# Designing a minibinder against a DUF6504 protein

The target is a DUF6504 domain-containing protein from Chloroflexota, and the sequence used here may be just one domain of it.

Target sequence: MSTLSPLGLPRPVEVRLGADGEPRSLRRWRRRGAPGSLLAVRRVEEVWRVAEEWWREAPLARTYYRVLVEGGGVLTLFHDDAQPPGGGWYEQRG

Starting binder, 91 residues: GHPVKEVSSEVLKEAKDLVIEKYAKRTKGKEGLSLEEKIEIYRSVLDEALEEIAKKRGPSVSPTELEVIYLLHLDFQEPAIKFIEEYIRNQ

Structure prediction before any mutation:
């Protein structure tokens, strides 16, 4: 049993898309707006779309991307599908 | 690009129903729970619900699909708890 909320909260990230509309690279935001390091996406492993509405007035639609990044790490990203593709990207802790 | 898989509405509904049932059982007869205690219970019942689904459905449900459901529910845990408690009260 544990309280996971601080470690699991999604963080906004800047994502650049490839021609296929999938993430090509991401950049985390730093405090005071300084640009974070550019992190290249080497491969998208899985893509999952979800819609959920039972605790909300309007449905929530997200597309989750499990990605392999340079240096060998695996990250989970999602896009809030209510926003245009140039924004609404988040890094999920999980 | 990669194929976009859809999280099953059947699995989402099953997770919702199990979470409501388990939360109701865990909170029965308990008064004055803090928000932190409610979150702890909610997360515990969510873990149990998804483990039950994984056992029941075996290979027909993807572990990544269950992880997406888990992460979504964590992101909205407070509104979900509010909804569940109102639902239980009105039964």
């Amino acid at each position: 049993m544990s309280t996971l909320s601080p470690l699991g909260l999604p963080r906004p990230v800047e994502v650049r898309l490839g021609a296929d509309g999938e993430p090509r690279s991401l950049r985390r935001w730093r405090r005071r707006g300084a640009p974070g390091s550019l992190l290249a996406v080497r491969r998208v492993e899985e893509v999952w779309r979800v819609a959920e509405e039972w605790w909300r007035e309007a449905p929530l639609a997200r597309t989750y991307y499990r990605v392999l990044v340079e240096g060998g790490g695996v990250l989970t990203l999602f896009h809030d599908d209510a926003q245009p593709p140039g924004g609404g990207w988040y890094e999920q802790r999980g | 690009g990669h194929p976009v898989k859809e999280v099953s509405s059947e699995v989402l509904k099953e997770a919702k129903d199990l979470v409501i049932e388990k939360y109701a059982k865990r909170t029965k007869g308990k008064e004055g729970l803090s928000l932190e205690e409610k979150i702890e219970i909610y997360r515990s019942v969510l873990d149990e619900a998804l483990e039950e689904i994984a056992k029941k459905r075996g290979p027909s449900v993807s572990p990544t699909e269950l992880e997406v459901i888990y992460l979504l529910h964590l992101d909205f845990q407070e509104p979900a708890i509010k909804f569940i408690e109102e639902y239980i009260r009105n039964q």

The site centres on the target's strand residues from Val44 to Trp55, where exposed backbone and tryptophans lie among charged side chains. Target Leu60, Arg62, Tyr64 and residues near both chain ends extend this surface. The binder lays its N-terminal loop along the strand and its third helix across the adjoining face.

Every structure here is generated by a model, and every binding effect is predicted from those structures rather than measured. Each design applies one or more changes to the best design so far.

## The first helix and the edges of the site

Relative to the starting design, Leu12Tyr makes a poorer predicted binder and is dropped. The binder's leucine, in helix 1, rests against target Val50. Tyrosine instead reaches along target Glu52 to Trp55, hydrogen bonding to Trp54 and the backbone of Glu52. Burying a polar hydroxyl may cost more than these bonds repay, though the contacts alone do not explain the loss.

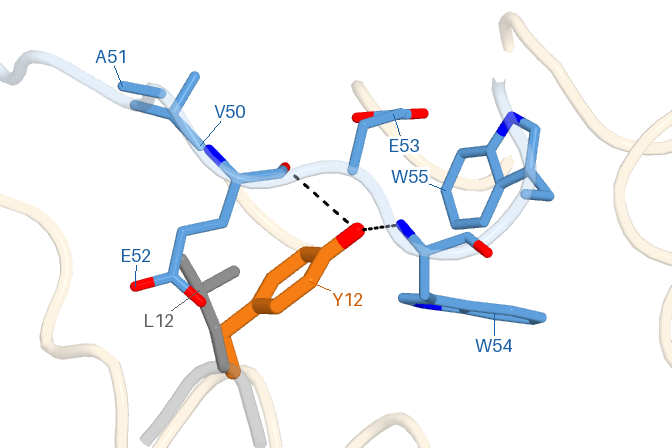
Leu12Tyr beside target Val50 and Glu52 to Trp55, with the old side chain gray, the new one orange and target residues blue. Dashes in these pictures mark polar contacts in a single prediction; only those that persist from model to model count as bonds in the text.

Predicted affinity following Glu67Asp is about maintained, and the starting design stays. The helix 3 glutamate only grazes target Arg66 and Thr76, and the shorter aspartate makes no lasting contact. Elsewhere, binder Thr64 gains a hydrogen bond to target Arg66, while binder Leu12 and Leu72 lose contact with target Val50 and Arg62, respectively. These shifts may cancel.

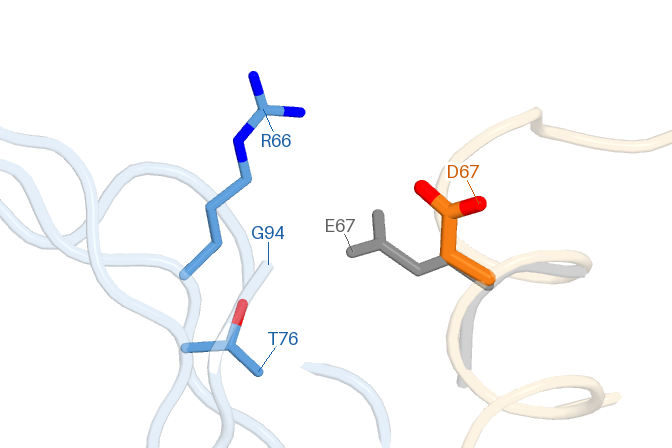
Glu67Asp near target Arg66 and Thr76.

Against the best design so far, Val4Ile likely ties on binding and is not kept. Both side chains, in the binder's N-terminal loop, lie against target Val47, and isoleucine also reaches Arg49. The extra methyl group apparently fits without adding much.

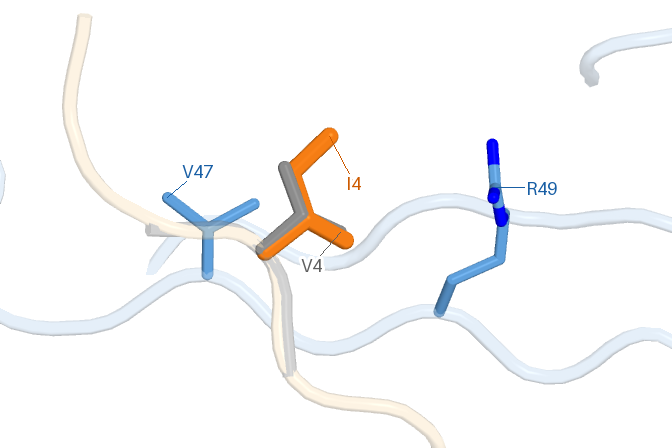
Val4Ile beside target Val47 and Arg49.

## Helix 3 and the target's tryptophans

When Arg43Ser + Glu65Asp + Glu67Ala + Leu71Tyr is applied, binding is expected to weaken, so the set is dropped. Binder position 43, in helix 2, is out of contact either way. In helix 3, Asp65 only skims target Trp48, where glutamate lay against the ring. Ala67 loses a marginal contact, and Tyr71 meets target Gln92 as leucine did. Binder Ser62, Thr64 and Leu12 also lose contacts with target Trp48, Glu46 and Val50, respectively. Loosening around Trp48 is a plausible cause, but no change is isolated.

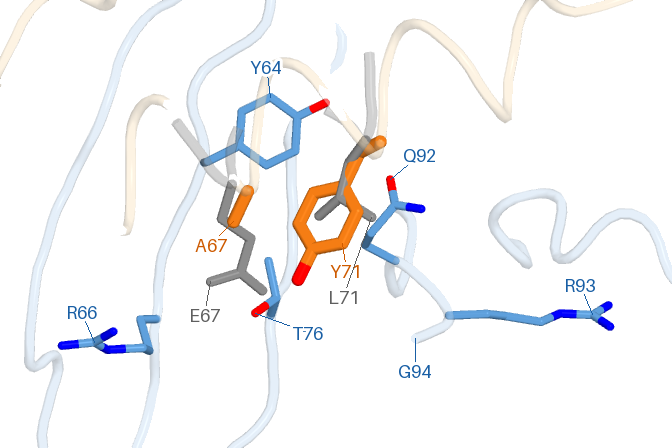
Leu71Tyr and Glu67Ala near target Arg66, Thr76 and Gln92.

With the best design so far as baseline, Lys16Arg + Gln77Tyr keeps predicted affinity about level and is not adopted. In helix 1, arginine extends the lysine's contact with target Trp54 to Trp55. Tyr77 brushes target Pro6, where glutamine made no regular contact. Cations often sit well against aromatic rings, but the lysine may already supply that benefit.

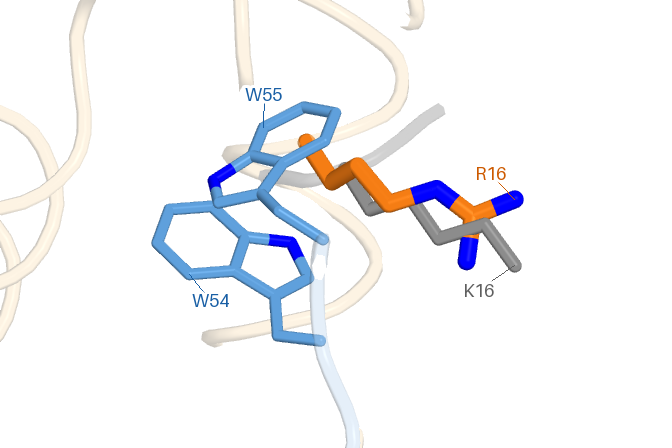
Lys16Arg beside target Trp54 and Trp55.

Per the model, binding after Phe83Asp moves upward, and this becomes the best design so far. The helix 3 phenylalanine lies against target Trp54 and Trp55. Aspartate keeps the Trp55 contact and forms a salt bridge with target Arg56, suggesting that this spot suits an acid better than another ring. The gain may also reflect adjustments in helix 1: binder Ser9 now hydrogen bonds to target Glu52, while Leu12 and Lys16 leave target Val50 and Trp54, respectively.

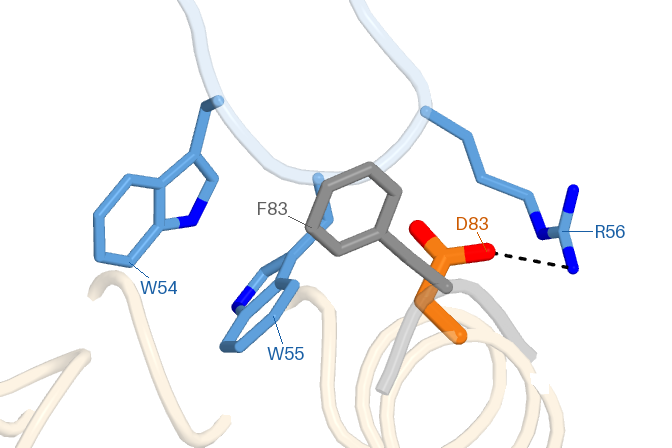
Phe83Asp beside target Trp54, Trp55 and Arg56.

## Charged pairs and the N-terminal loop

Relative to the Asp83 design, Lys5Arg + Glu31Lys + Val68Ile + Asp83Glu makes a roughly equivalent predicted binder and is not retained. Binder Arg5 keeps the backbone pairing and makes a salt bridge to target Glu46, which Lys5 lacks in the Asp83 design. Ile68 adds target Trp48 to the valine's contact with Tyr64, and binder position 31 stays out of contact. However, Glu83 loses target Arg56, and binder Glu6 leaves target Arg49. Gains and losses may offset each other.

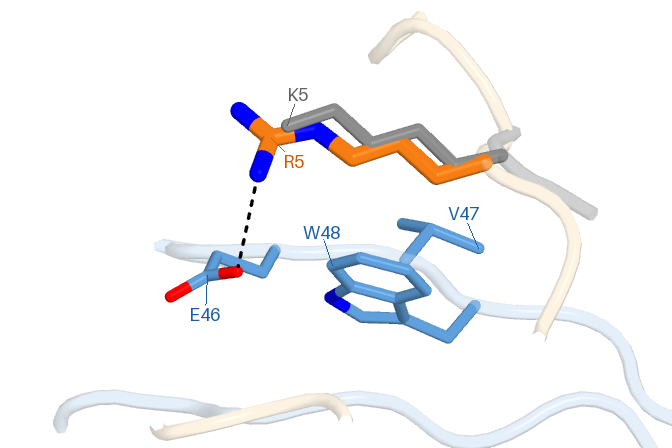
Lys5Arg beside target Glu46, Val47 and Trp48.

Predicted affinity following Leu71Ile + Asp75Ala decreases, and the pair is discarded. In helix 3, Asp75 touches target Pro10, forms a salt bridge with Arg62 and hydrogen bonds to Gln92. Alanine does none of this. Ile71 keeps target Gln92 but trades Thr76 for Tyr64. Binder Ser9 also loses its hydrogen bond, and Phe76 leaves target Arg62. Removing the arginine's acidic partner is the likeliest cause, although the two changes are not separated.

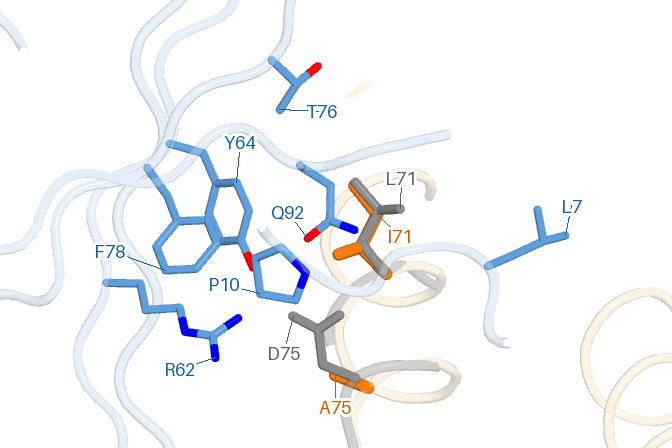
Leu71Ile and Asp75Ala near target Pro10, Arg62, Tyr64 and Gln92.

Against the best design so far, Pro3Trp + Val4Tyr + Ser9Asn + Arg43Asn likely loses on binding and is dropped. In the binder's loop, Trp3 grazes target Val47 just as proline does, and Tyr4 touches Val47 and Arg49. Asn9 lacks the serine's hydrogen bond to target Glu52, and Asn43 loses the contact that arginine has by now made with target Pro6. Binder His2 and Glu6 also lose contacts along the strand. The added rings seem to offer little compensation.

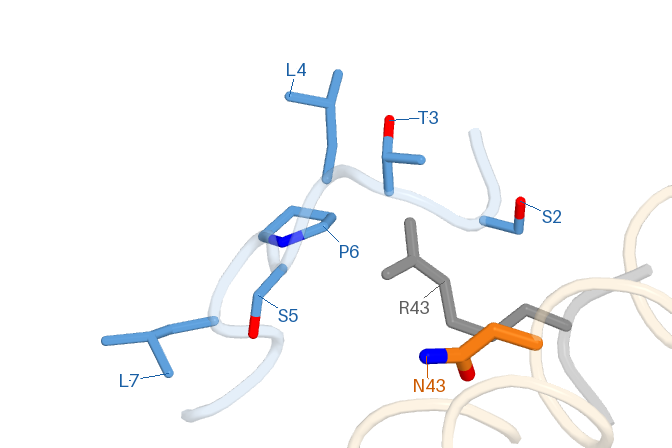
Arg43Asn near target Leu4, Ser5, Pro6 and Leu7.

## The middle of helix 3

When Glu6Arg + Glu40Asp + Leu71Ile + Leu72Met is applied, binding is expected to weaken sharply, and none of it is kept. Binder Arg6 puts a positive charge close to target Arg49. Leu72 nestles among target Val50, Trp54, Leu60 and Tyr64, whereas methionine retains only Val50 and Leu60. Ile71 touches target Leu7, Tyr64 and Gln92, and binder position 40 remains out of contact. Binder Val7 and Phe76 lose contact with target Trp48 and Trp54, respectively. Repulsion and poorer hydrophobic fit could both contribute.

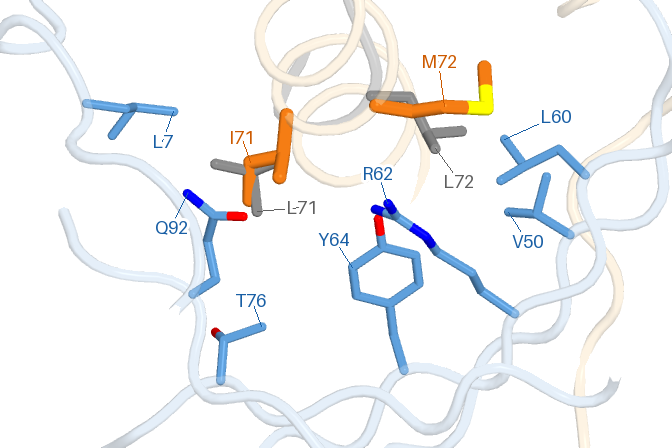
Leu72Met and Leu71Ile near target Val50, Leu60, Tyr64 and Gln92.

With the best design so far as baseline, Glu40Lys + Glu65Arg + Val68Ala + Leu72Ile greatly lowers predicted affinity and is discarded. The model cannot place this binder reliably, so its contacts are unknown. Position 40 had no target partner, but binder residues 65, 68 and 72 covered the patch around target Trp48, Tyr64 and Val50. Reversing a charge, shrinking one side chain and moving another's branch point may together spoil that fit.

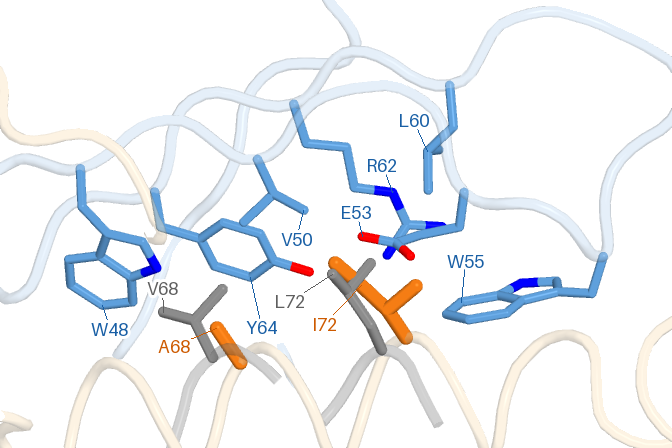
Leu72Ile and Val68Ala near target Trp48, Val50, Leu60 and Tyr64.

## Along the target strand

Per the model, binding after Lys5Tyr moves downward, so the binder keeps its lysine. Both residues touch target Trp48 and form backbone hydrogen bonds with Val47 and Arg49. Nearby contacts rearrange: binder Pro3 gains backbone pairing with target Val47, while His2 and Ser9 lose hydrogen bonds to target Glu22 and Glu52, respectively. Since the arginine design held level, a positive charge near target Glu46 may be useful here.

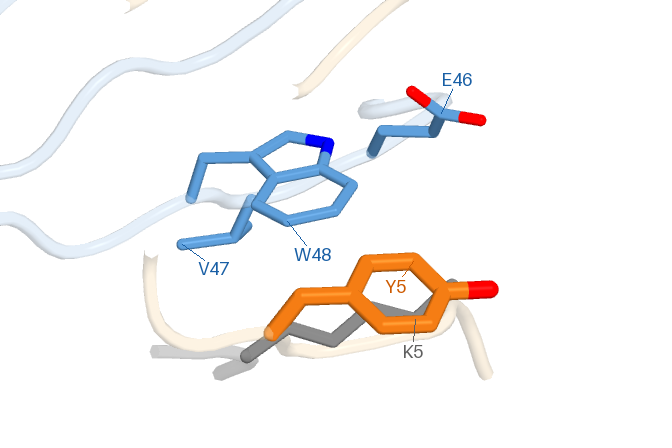
Lys5Tyr beside target Glu46, Val47 and Trp48.

Relative to the best design so far, Glu6Tyr makes a poorer predicted binder and is dropped. Tyrosine still lies against target Arg49, but neighbouring binder Val7 loses target Trp48, as it did in the Arg6 design. Glutamate may complement the arginine's charge and help seat the loop, even without a defined salt bridge.

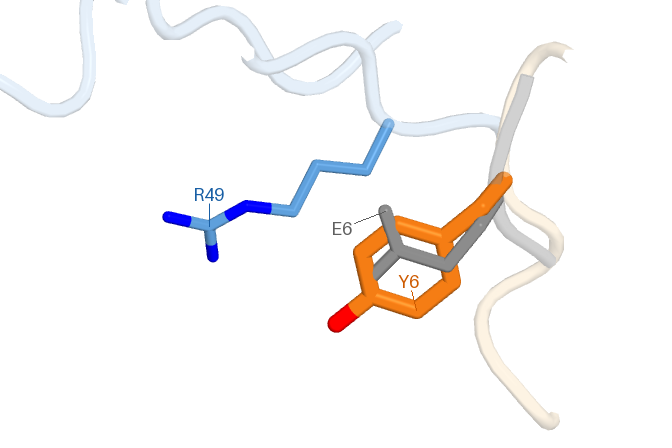
Glu6Tyr beside target Arg49.

## Helix 3 from target Trp48 to Arg62

Predicted affinity following Glu65Asp + Asp75Thr decreases steeply, and the pair is discarded. No dependable bound structure emerges. Binder Asp65 had poor reach to target Trp48 in an earlier design, and Thr75 has no charge to offer target Arg62. Weakening both places at once could explain the size of the loss.

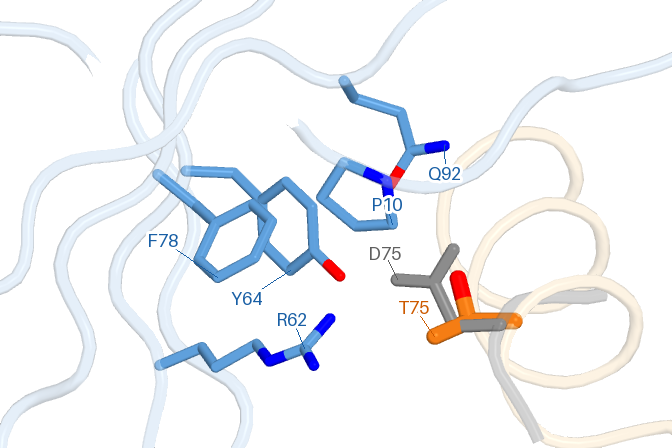
Asp75Thr near target Pro10, Arg62 and Gln92.

Against the Asp83 design, Val68Ile + Asp75Glu likely wins on binding and becomes the best design so far. Binder Ile68 again spans target Trp48 and Tyr64. Glu75 preserves the Pro10 contact and Arg62 salt bridge on the target, but gives up the hydrogen bond to Gln92. Binder Phe76 moves off target Leu60 and Arg62. Fuller hydrophobic contact and a longer acid may both help. Ile68 also appeared in a design that tied, so neither change can claim the gain alone.

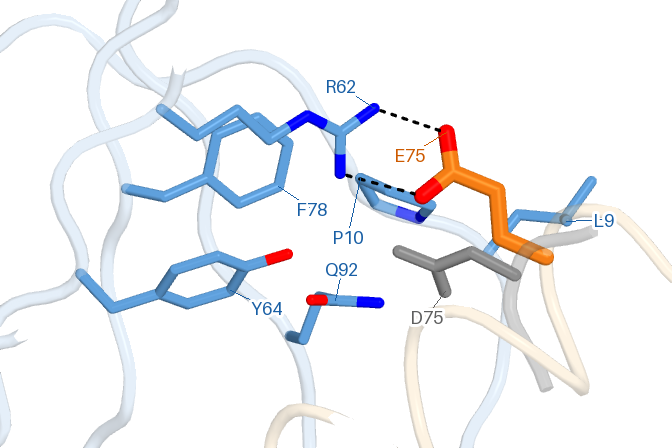
Asp75Glu near target Pro10, Arg62 and Gln92.

## Helix 3 and the target's loops

When Val4Met + Glu65Ile + Phe76Tyr + Pro79Gln is applied, binding is expected to weaken, and the set is dropped. Binder Met4 and Ile65 keep their predecessors' partners. Tyr76 retains target Trp54 and Trp55, adds Ala58 and Leu60, and hydrogen bonds to Arg62. Gln79 touches target Trp55, where proline touched Arg56. Binder Asp83 gains contact with target Arg56, but Leu72 loses target Val50. That loss may matter, although the contacts give no clear explanation.

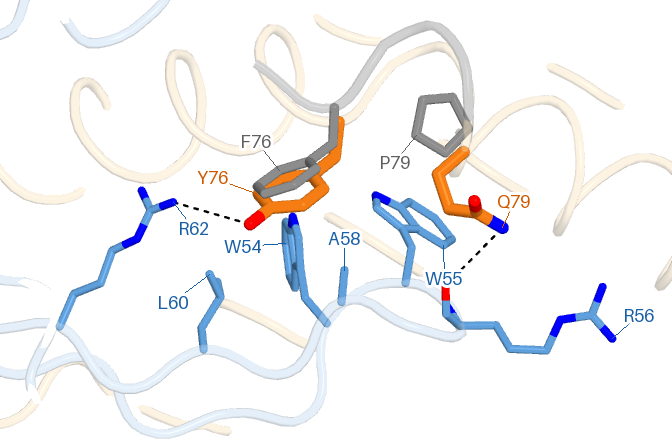
Phe76Tyr and Pro79Gln near target Trp54, Trp55, Arg56, Leu60 and Arg62.

With the best design so far as baseline, Ile39Tyr + Leu71Phe + Phe76Tyr + Pro79Glu raises predicted affinity and is carried forward. In helix 2, Tyr39 reaches target Leu4, where isoleucine made no contact. Phe71 gives up target Leu7 but spreads across Gln92, Arg93 and Gly94. Tyr76 again adds target Ala58 and Leu60. Glu79 lies against target Arg56, which also gains contact with binder Asp83 and a salt bridge with binder Glu86. Wider aromatic coverage and more acid around Arg56 are plausible contributors. Tyr76 also occurs in the preceding design, so its own effect is unresolved.

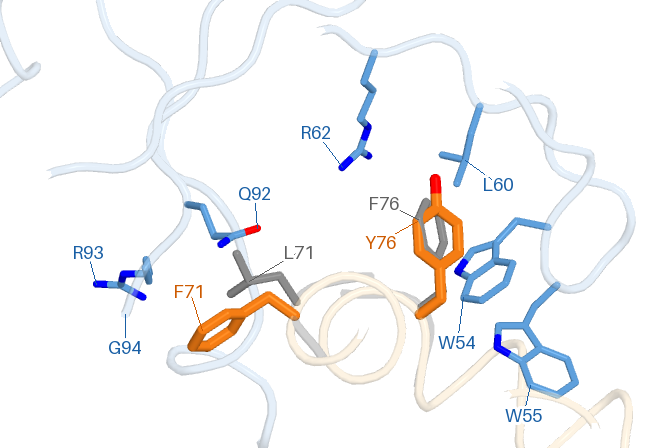
Phe76Tyr and Leu71Phe near target Trp54, Trp55, Leu60 and Gln92 to Gly94.

## What the target asks of a binder

The best design overall carries Ile39Tyr + Val68Ile + Leu71Phe + Asp75Glu + Phe76Tyr + Pro79Glu + Phe83Asp. It is predicted to bind far better than the start, with a confidently modelled interface.

Final binder: GHPVKEVSSEVLKEAKDLVIEKYAKRTKGKEGLSLEEKYEIYRSVLDEALEEIAKKRGPSVSPTELEIIYFLHLEYQEEAIKDIEEYIRNQ

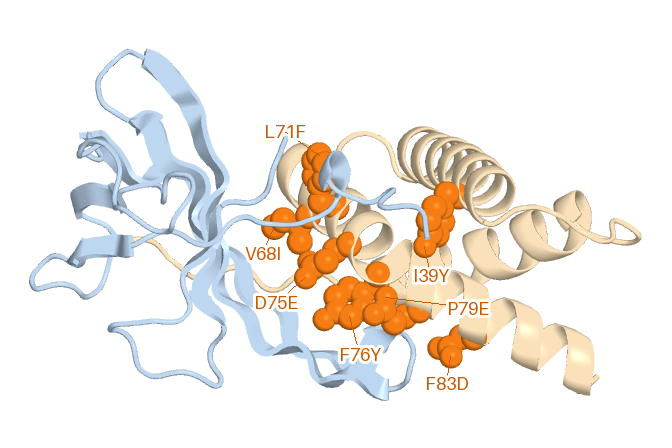
The whole final complex, with the target pale blue, the binder pale orange and side chains that differ from the start as orange spheres.

Along the target strand, the predictions favor backbone pairing through binder positions 5 and 7, a positive side chain at 5, glutamate at 6 and a serine at 9 that reaches target Glu52. Tyrosine at binder position 5, 6 or 12 is predicted to hurt.

In helix 3, they favor closely fitting hydrophobic residues: Ile68 against target Trp48 and Tyr64, Leu72 against Val50, Trp54 and Leu60, and an aromatic at 76 against Trp54 and Trp55. Binder Phe71 and Tyr39 extend coverage to the target's chain ends, though their benefit is seen only in combination.

The target's arginines appear to want acids: glutamate at binder position 75 for Arg62, and Asp83, accompanied by Glu79 and Glu86, for Arg56. The predictions argue against removing the charge at 75, shortening binder Glu65 or Val68, replacing Leu72, or placing a positive charge beside target Arg49, although all of these warnings come from combined changes.